# Designing a minibinder against the ribonuclease VapC

The target is VapC, a bacterial ribonuclease, and the sequence used here may represent one domain of it. The site is largely helical. One stretch presents R64, L65, R67, W68, R71, L72, V74, A75 and Y76, mixing positive charges with hydrophobic side chains, and I9, R13 and F26 lie nearby.

Target sequence: MYLVDTDVISEARKGADGNAGVQSFFAQAARSQAQLYLSAITIGELRQGVERIRHRGDRMQAQRLERWLLRLTVAYADRILPLDEETAQVWGRLRVPNPENPLEKQIAATALIHELTVVTRNVDHLAPTGVRVVNPFT

The starting binder has 73 residues and meets the site through its first three helices.

Starting binder: GYEDLSPEQQALFDRALNELAKEPEIQQMLITDLEGFLAQEDEVMDAFEEKGVDDYDTALEIAEEIFQRYLNR

Backbone model:
């Protein structure tokens, strides 16, 4: 049903301290039992965030976020969508003639292959791809 | 914390939490309430240490009770 982008995951995990629209989106998704998917690229971006915190020396926070990331990947093991060969072919097509925003276009390629709606802040970057998009930050 | 658990308790804790992660409410919590999730994990670890948990059925029962109590608050 939905493919959730990195920016939305990073905001959603703040809980009540996060954006109210994002919290409302996930509350509604839970009530309707909507299926939520993640791209493997999103997992990589979340791991990059953990490693940035570790690199700056905040070892305790890095360990806490790493524990969360590991639980997330177990919980969503069958909902983490890979960049496989078919998705990579679509991704390549989406980058011509405009090569900009390659990670957003990888997300779009994944969503197009799996007929998912992308949940993201960056609607304008995805509009040319024809993918369905919702921006929950509003 | 986790490092205060014996290796056997660490294995039971991870196994129980991975089983809980199959539940839709826990999956939602992982996305929308990171601090709440980690706080309940901490409470489970404290209970394992306090009660000397040494079997999976007890480990899972304690973890489910703590998480469900939080989710039903």
């Amino acid at each position: 049903m939905y493919l959730v982008d990195t920016d939305v995951i990073s905001e959603a995990r703040k809980g009540a301290d996060g954006n109210a629209g994002v919290q409302s989106f996930f509350a509604q998704a839970a009530r309707s039992q909507a299926q939520l998917y993640l791209s493997a690229i999103t997992i990589g971006e979340l791991r990059q965030g953990v490693e940035r915190i570790r690199h700056r020396g905040d070892r305790m926070q890095a360990q806490r976020l790493e524990r969360w990331l590991l639980r997330l990947t177990v919980a969503y093991a069958d909902r983490i969508l890979p960049l496989d060969e078919e998705t990579a072919q679509v991704w390549g097509r989406l980058r011509v003639p405009n090569p900009e925003n390659p990670l957003e276009k990888q997300i779009a390629a994944t969503a197009l292959i799996h007929e998912l709606t992308v949940v993201t802040r960056n609607v304008d970057h995805l509009a040319p791809t024809g993918v369905r998009v919702v921006n929950p930050f509003t | 914390g986790y490092e205060d658990l014996s290796p056997e308790q660490q294995a039971l804790f991870d196994r129980a939490l991975n089983e809980l992660a199959k539940e839709p409410e826990i999956q939602q919590m992982l996305i929308t309430d990171l601090e709440g999730f980690l706080a309940q994990e901490d409470e489970v670890m404290d209970a394992f240490e306090e009660k000397g948990v040494d079997d999976y059925d007890t480990a899972l029962e304690i973890a489910e009770e703590i998480f469900q109590r939080y989710l039903n608050r």

All structures and outcomes here come from computational prediction, not measurement. Each step mutates the template, meaning the best design so far, and is compared with it.

## Step 1: I31M+L38I

Q: Evaluate I31M+L38I: is the predicted binding better, worse or equivalent?

A: Better. In binder helix 2, M31 keeps isoleucine's packing against the target's I9, F26 and Y76 and its backbone hydrogen bond with R13, and also reaches the target's L38 and L72. In binder helix 3, I38 rests against target R64 as leucine did. Flexible methionine may fill the hydrophobic patch more fully, though neither mutation is tested alone. Both enter the template.

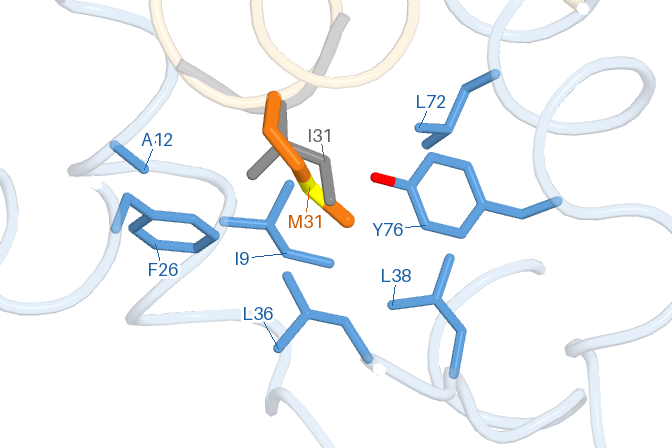
I31M, with the old side chain gray, the new one orange, and target residues including I9, F26, L38, L72 and Y76 blue. Each close-up shows one of several predicted models, with close polar atoms joined by dashes; the discussion ignores those that don't recur across predictions.

## Step 2: G1M

Q: Does G1M represent an improvement in predicted binding?

A: No, a large regression. The binder's first residue sits in a loop and has no stable contact with the target as glycine or methionine. Yet the pose moves, and binder M31 loses touch with target L38. Local contacts do not explain so large an effect.

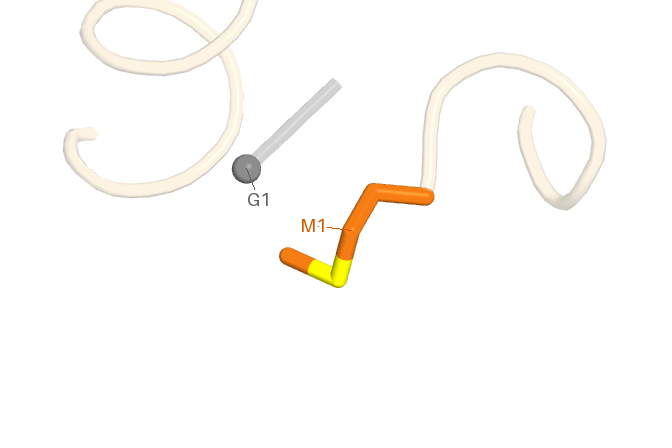
G1M, with the old binder overlaid on the new pose and no target residue near enough to draw.

## Step 3: D14Q+D33E

Q: Is D14Q+D33E worth pursuing for binding?

A: No, it is predicted to bind far worse, and the complex cannot be modelled reliably. D14 in binder helix 1 forms a salt bridge with target R71, which neutral glutamine cannot replace. The binder's loop residue D33 only grazes target A12 and R13. Losing the charge at 14 is a plausible cause, but D33E may contribute.

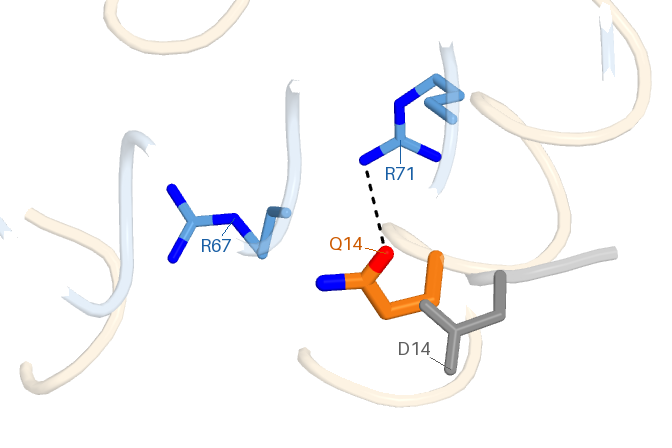
D14Q beside target R67 and R71.

## Step 4: I26F

Q: Is I26F expected to let the binder engage the target more strongly?

A: No, much less strongly. I26 in binder helix 2 makes no lasting target contact, yet phenylalanine leaves the binder's placement uncertain. The larger ring may disturb the binder's own packing. The template stays.

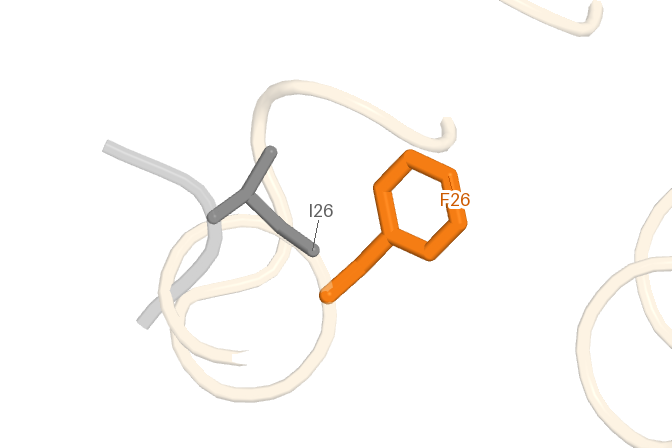
I26F overlaid on the earlier design's pose, with no target residue in range.

## Step 5: I38F+I62L

Q: What is the predicted verdict on I38F+I62L?

A: Neutral. Binder F38 extends isoleucine's contact with target R64 to L65 and W68, while position 62 in helix 4 stays off the interface. Meanwhile binder Q27, L30 and M31 lose their packing against target Y76, L72 and L38, respectively. Gains and losses may cancel, and neither mutation is kept.

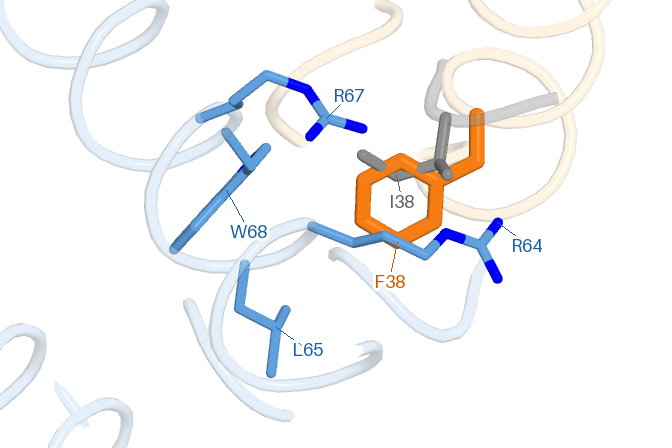
I38F among target R64, L65, R67 and W68.

## Step 6: L17I

Q: Evaluate L17I: a better, worse or equivalent binder in the model?

A: A worse binder. Leucine and isoleucine at this helix 1 position both lie against target R71, so the contacts offer no explanation. Isoleucine branches closer to the backbone and may suit the helix, or the fit against arginine, less well.

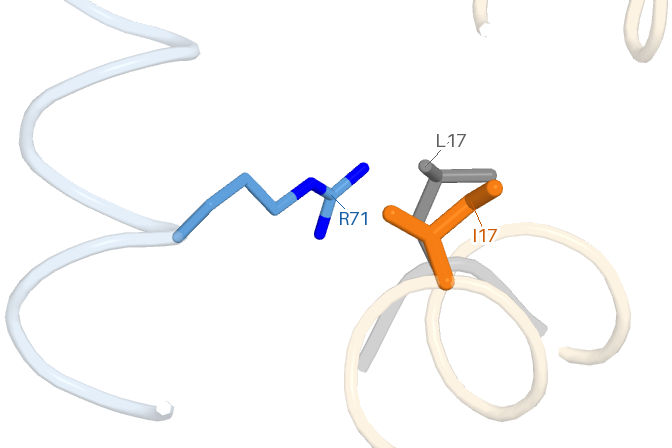
L17I next to target R71.

## Step 7: F13L+I38W

Q: Does F13L+I38W improve the computed binding?

A: Yes, an improvement. Binder W38 packs against target L65 as well as R64, whereas position 13 in helix 1 only brushes target R71 before and after. Binder E3 gains a salt bridge with target R59. The packing of binder Q27 against target Y76 and of M31 against target L38 goes, as does binder T32's backbone hydrogen bond with target G15.

Tryptophan's broad ring may suit leucine and arginine's long stem. However, phenylalanine also reached both in step 5 without a net gain, and F13L may share the credit. Both mutations join the template.

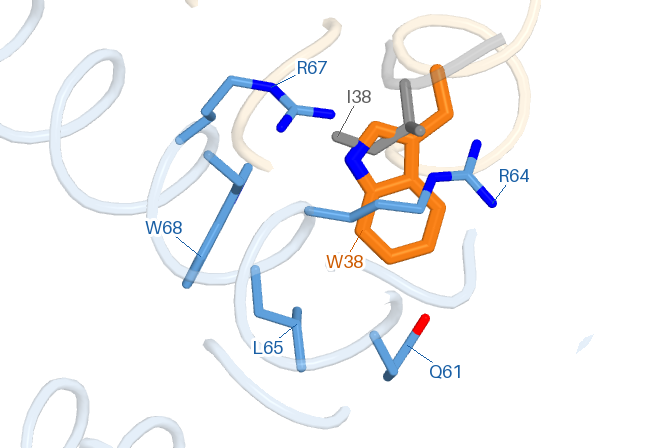
I38W with target Q61, R64, L65, R67 and W68.

## Step 8: D14V+Q27D

Q: Is D14V+Q27D worth pursuing for binding?

A: No, predicted binding is far worse, with no dependable pose. Valine removes the charge that pairs binder D14 with target R71. In the template, Q27 of binder helix 2 packs against target A75 and hydrogen-bonds to its backbone and to R79. Aspartate is shorter and cannot donate such bonds. Either mutation could be responsible.

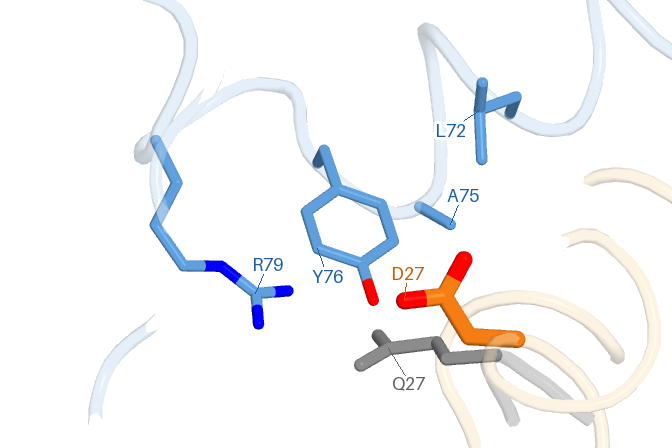
Q27D overlaid on the earlier design's pose, near target L72, A75, Y76 and R79.

## Step 9: Y2E+L13Q

Q: Will Y2E+L13Q strengthen the modelled engagement with the target?

A: No, it weakens it. The binder's loop residue Y2 lies against target R67, while glutamate finds no steady partner despite the positive charges around. Binder position 13 trades a glancing contact with target R71 for one with R67, and the salt bridge from binder E3 to target R59 disappears. The lost aromatic packing may matter, as may the polar residue at 13.

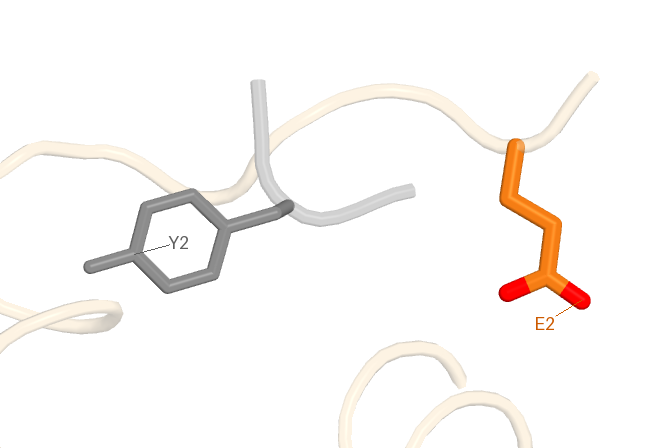
Y2E, with the old binder superposed on the new pose and no target residue close enough to show.

## Step 10: D14T+A21Y

Q: What is the computed verdict on D14T+A21Y?

A: Strongly detrimental. In binder helix 1, T14 hardly reaches target R71, so the salt bridge is gone. Y21 keeps alanine's contact with target A75 and adds R71. Binder Q27 and M31 regain target Y76 and L38, but binder E3 loses target R59 and N18 loses V74. The added packing seems not to make up for the missing charge, although tyrosine's bulk could itself be harmful.

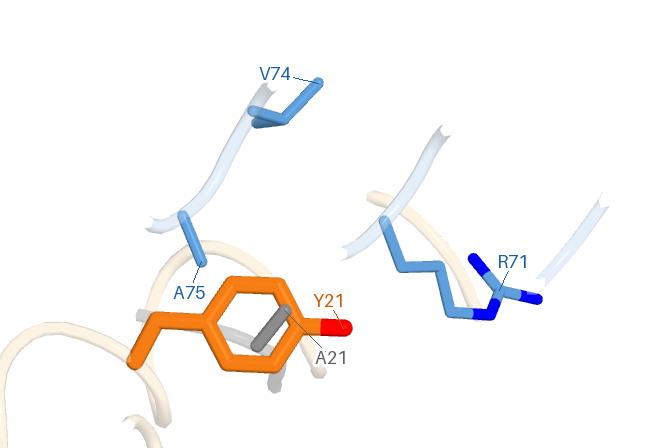
A21Y alongside target R71, V74 and A75.

## Step 11: G1M

Q: Evaluate G1M on the current template: is predicted binding better, worse or equivalent?

A: Far worse, as in step 2, and this time no convincing pose emerges. Binder G1 has no steady target contact to lose, so the cause remains unclear.

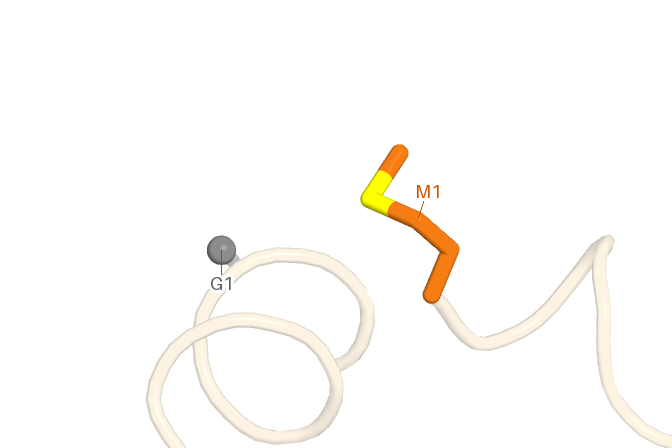
G1M superposed on the earlier design's pose, with no target residue within drawing distance.

## Step 12: L30F+D42V

Q: Does L30F+D42V represent an improvement in predicted binding?

A: No, a severe regression. L30 in binder helix 2 packs against target R71 and L72, with a backbone hydrogen bond to W68. F30 packs against W68, R71 and A75 but gives up that bond and L72. In binder helix 3, V42 forfeits aspartate's salt bridge with target R64.

Binder Q27 and M31 recover target Y76 and L38, but M31 loses target I9 and its backbone bond with R13, and binder E35 approaches the like-charged target D17. The ring may unseat helix 2, though its effect cannot be separated from that of the lost charge.

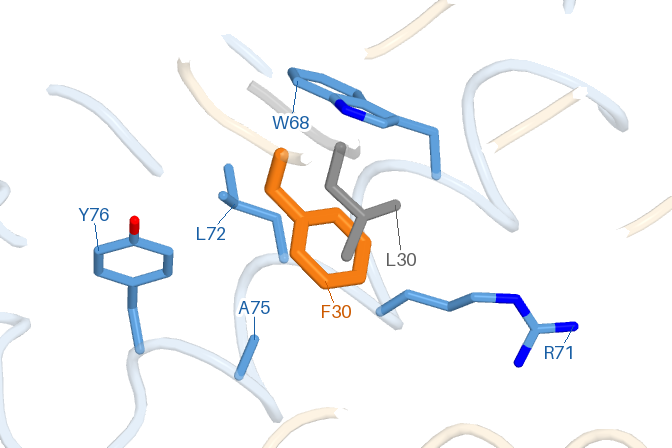
L30F amid target W68, R71, L72, A75 and Y76.

## Step 13: D57E

Q: Is D57E worth pursuing for binding?

A: Not for binding, which is predicted to stay about the same. Neither acid at this position in binder helix 4 makes a stable target contact, and the charge is preserved. The template keeps D57.

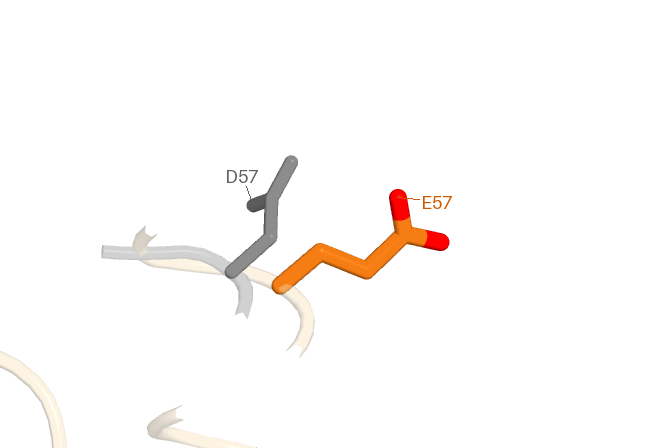
D57E, with no target residue near enough to draw.

## Step 14: I26F+W38E

Q: Is I26F+W38E expected to let the binder engage the target more strongly?

A: No, far less strongly, and the binder cannot be placed with confidence. Glutamate removes the ring that binder W38 lays against target R64 and L65. However, I26F, which alters a binder residue with no steady target contact, was very damaging alone in step 4, so this says little about W38E itself.

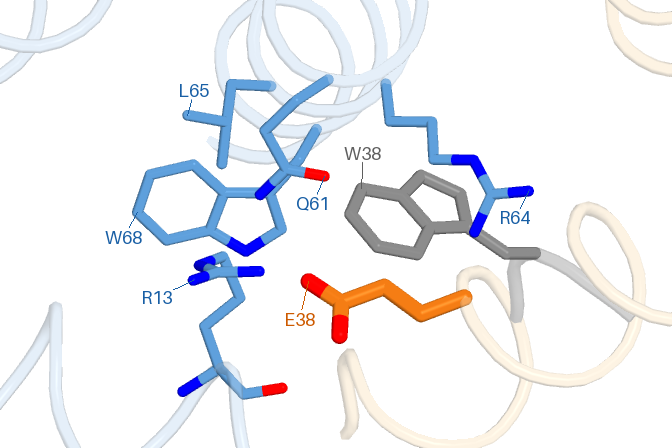
W38E with target R13, Q61, R64, L65 and W68.

## Step 15: N18Y+Q27Y

Q: What is the predicted verdict on N18Y+Q27Y?

A: Highly detrimental. In binder helix 1, Y18 still touches target V74 but lacks asparagine's hydrogen bond to R71. Binder Y27 packs against target A75, Y76 and R79 and keeps a hydrogen bond to R79, while losing the one to A75's backbone. Binder A21 parts from target A75, and M31 loses target I9 and its backbone bond with R13. The bulky rings may push neighbouring residues out of place.

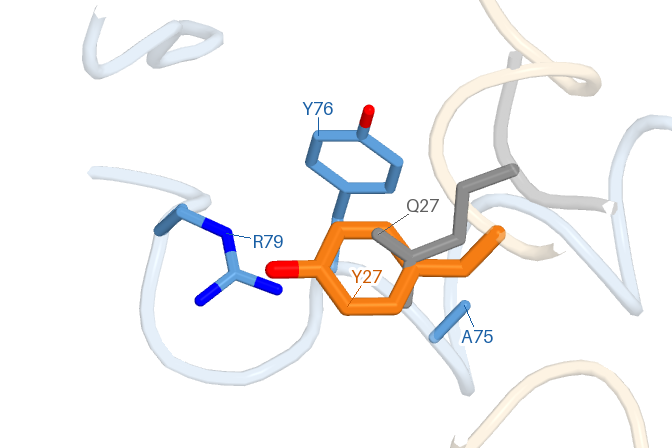
Q27Y beside target A75, Y76 and R79.

## Step 16: Y2K+L17P

Q: Evaluate Y2K+L17P: a better, worse or equivalent binder in the model?

A: A much worse binder. Binder K2 loses tyrosine's contact with target R67 and brings positive charge to an arginine-rich site. Binder P17 still meets target R71, but proline lacks a backbone NH and probably distorts helix 1. Binder Q27 regains target Y76, while E3 and A21 lose target R59 and A75. Either mutation could do harm.

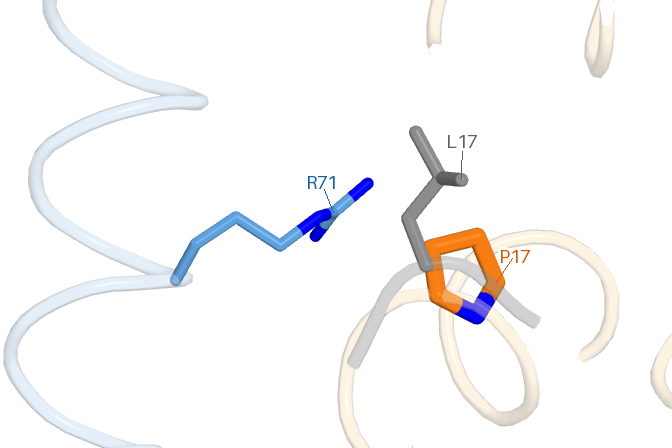
L17P next to target R71.

## Step 17: A39S

Q: Does A39S improve the computed binding?

A: No, it is a large regression, and no reliable pose is found. A39 in binder helix 3 has no lasting target contact, so the interface does not account for this. Serine favors helices less than alanine and might loosen the segment carrying binder W38.

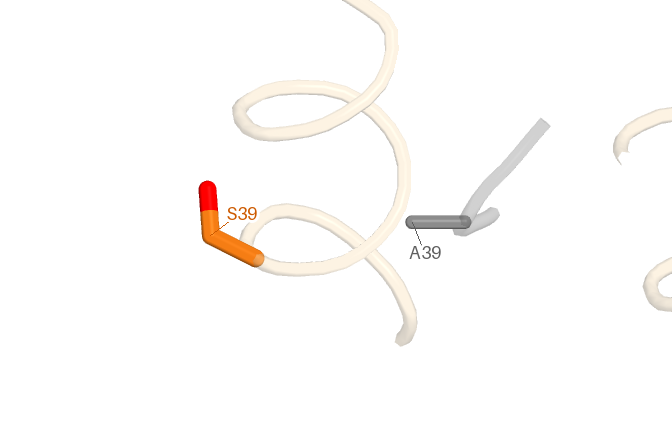
A39S overlaid on the earlier design's pose, with no target residue in range.

## Step 18: Q27A

Q: Is Q27A worth pursuing for binding?

A: Yes, it is predicted to bind better. Binder A27 gives up glutamine's hydrogen bonds to target A75 and R79 and only skims A75 and Y76. Binder K22 now packs against target V74 and L30 against W68, while binder E3 and A21 lose target R59 and A75. A small, uncharged residue may let the neighbouring helices settle better, which also fits the poor results of the variants carrying aspartate or tyrosine here. Q27A joins the template.

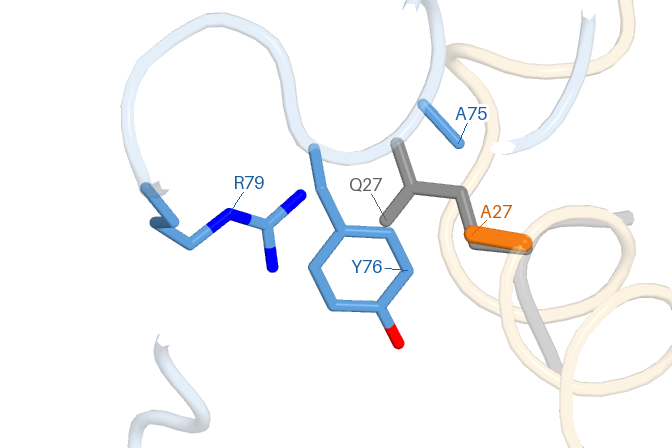
Q27A near target A75, Y76 and R79.

## The final design

The best design carries F13L+Q27A+I31M+L38W relative to the start. It is predicted to bind far better than the starting binder, and its interface is modelled with confidence.

Final binder: GYEDLSPEQQALLDRALNELAKEPEIAQMLMTDLEGFWAQEDEVMDAFEEKGVDDYDTALEIAEEIFQRYLNR

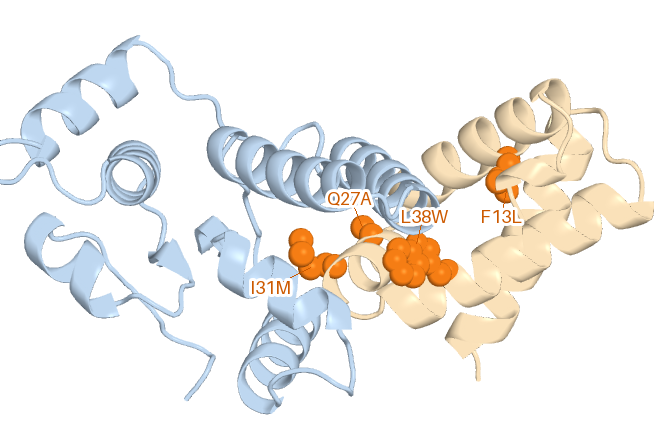
The whole final complex, with the target pale blue, the binder pale orange and the side chains that differ from the start as orange spheres.

## What this target wants from a binder

The predictions favor acidic and hydrophobic side chains around the target's arginines. Binder D14 pairs with target R71, E41 with R67 and R71, and D42 with R64. Binder L17 and F37 pack against target R71, N18 hydrogen-bonds to it, and Y2 covers R67. Every variant lacking D14 fares far worse, although each also carries a second mutation.

On the hydrophobic surface, they favor flexible methionine at binder position 31 against target I9, F26 and Y76, leucine at 30 against W68 and L72, and tryptophan at 38 against R64 and L65. M31 and W38 each arrive with another mutation, so their individual credit is uncertain. Binder M31 and L34 also form backbone hydrogen bonds with target R13. The one isolated gain is alanine at 27, where small size seems to count for more than hydrogen bonding.

The predictions argue against removing the bridging acids or Y2, replacing L17 with isoleucine or proline, and putting bulky rings at 18, 21, 27 or 30, though most of this evidence comes from paired mutations. They also disfavor G1M, I26F and A39S, so a binder position without a steady target contact is not necessarily free to change.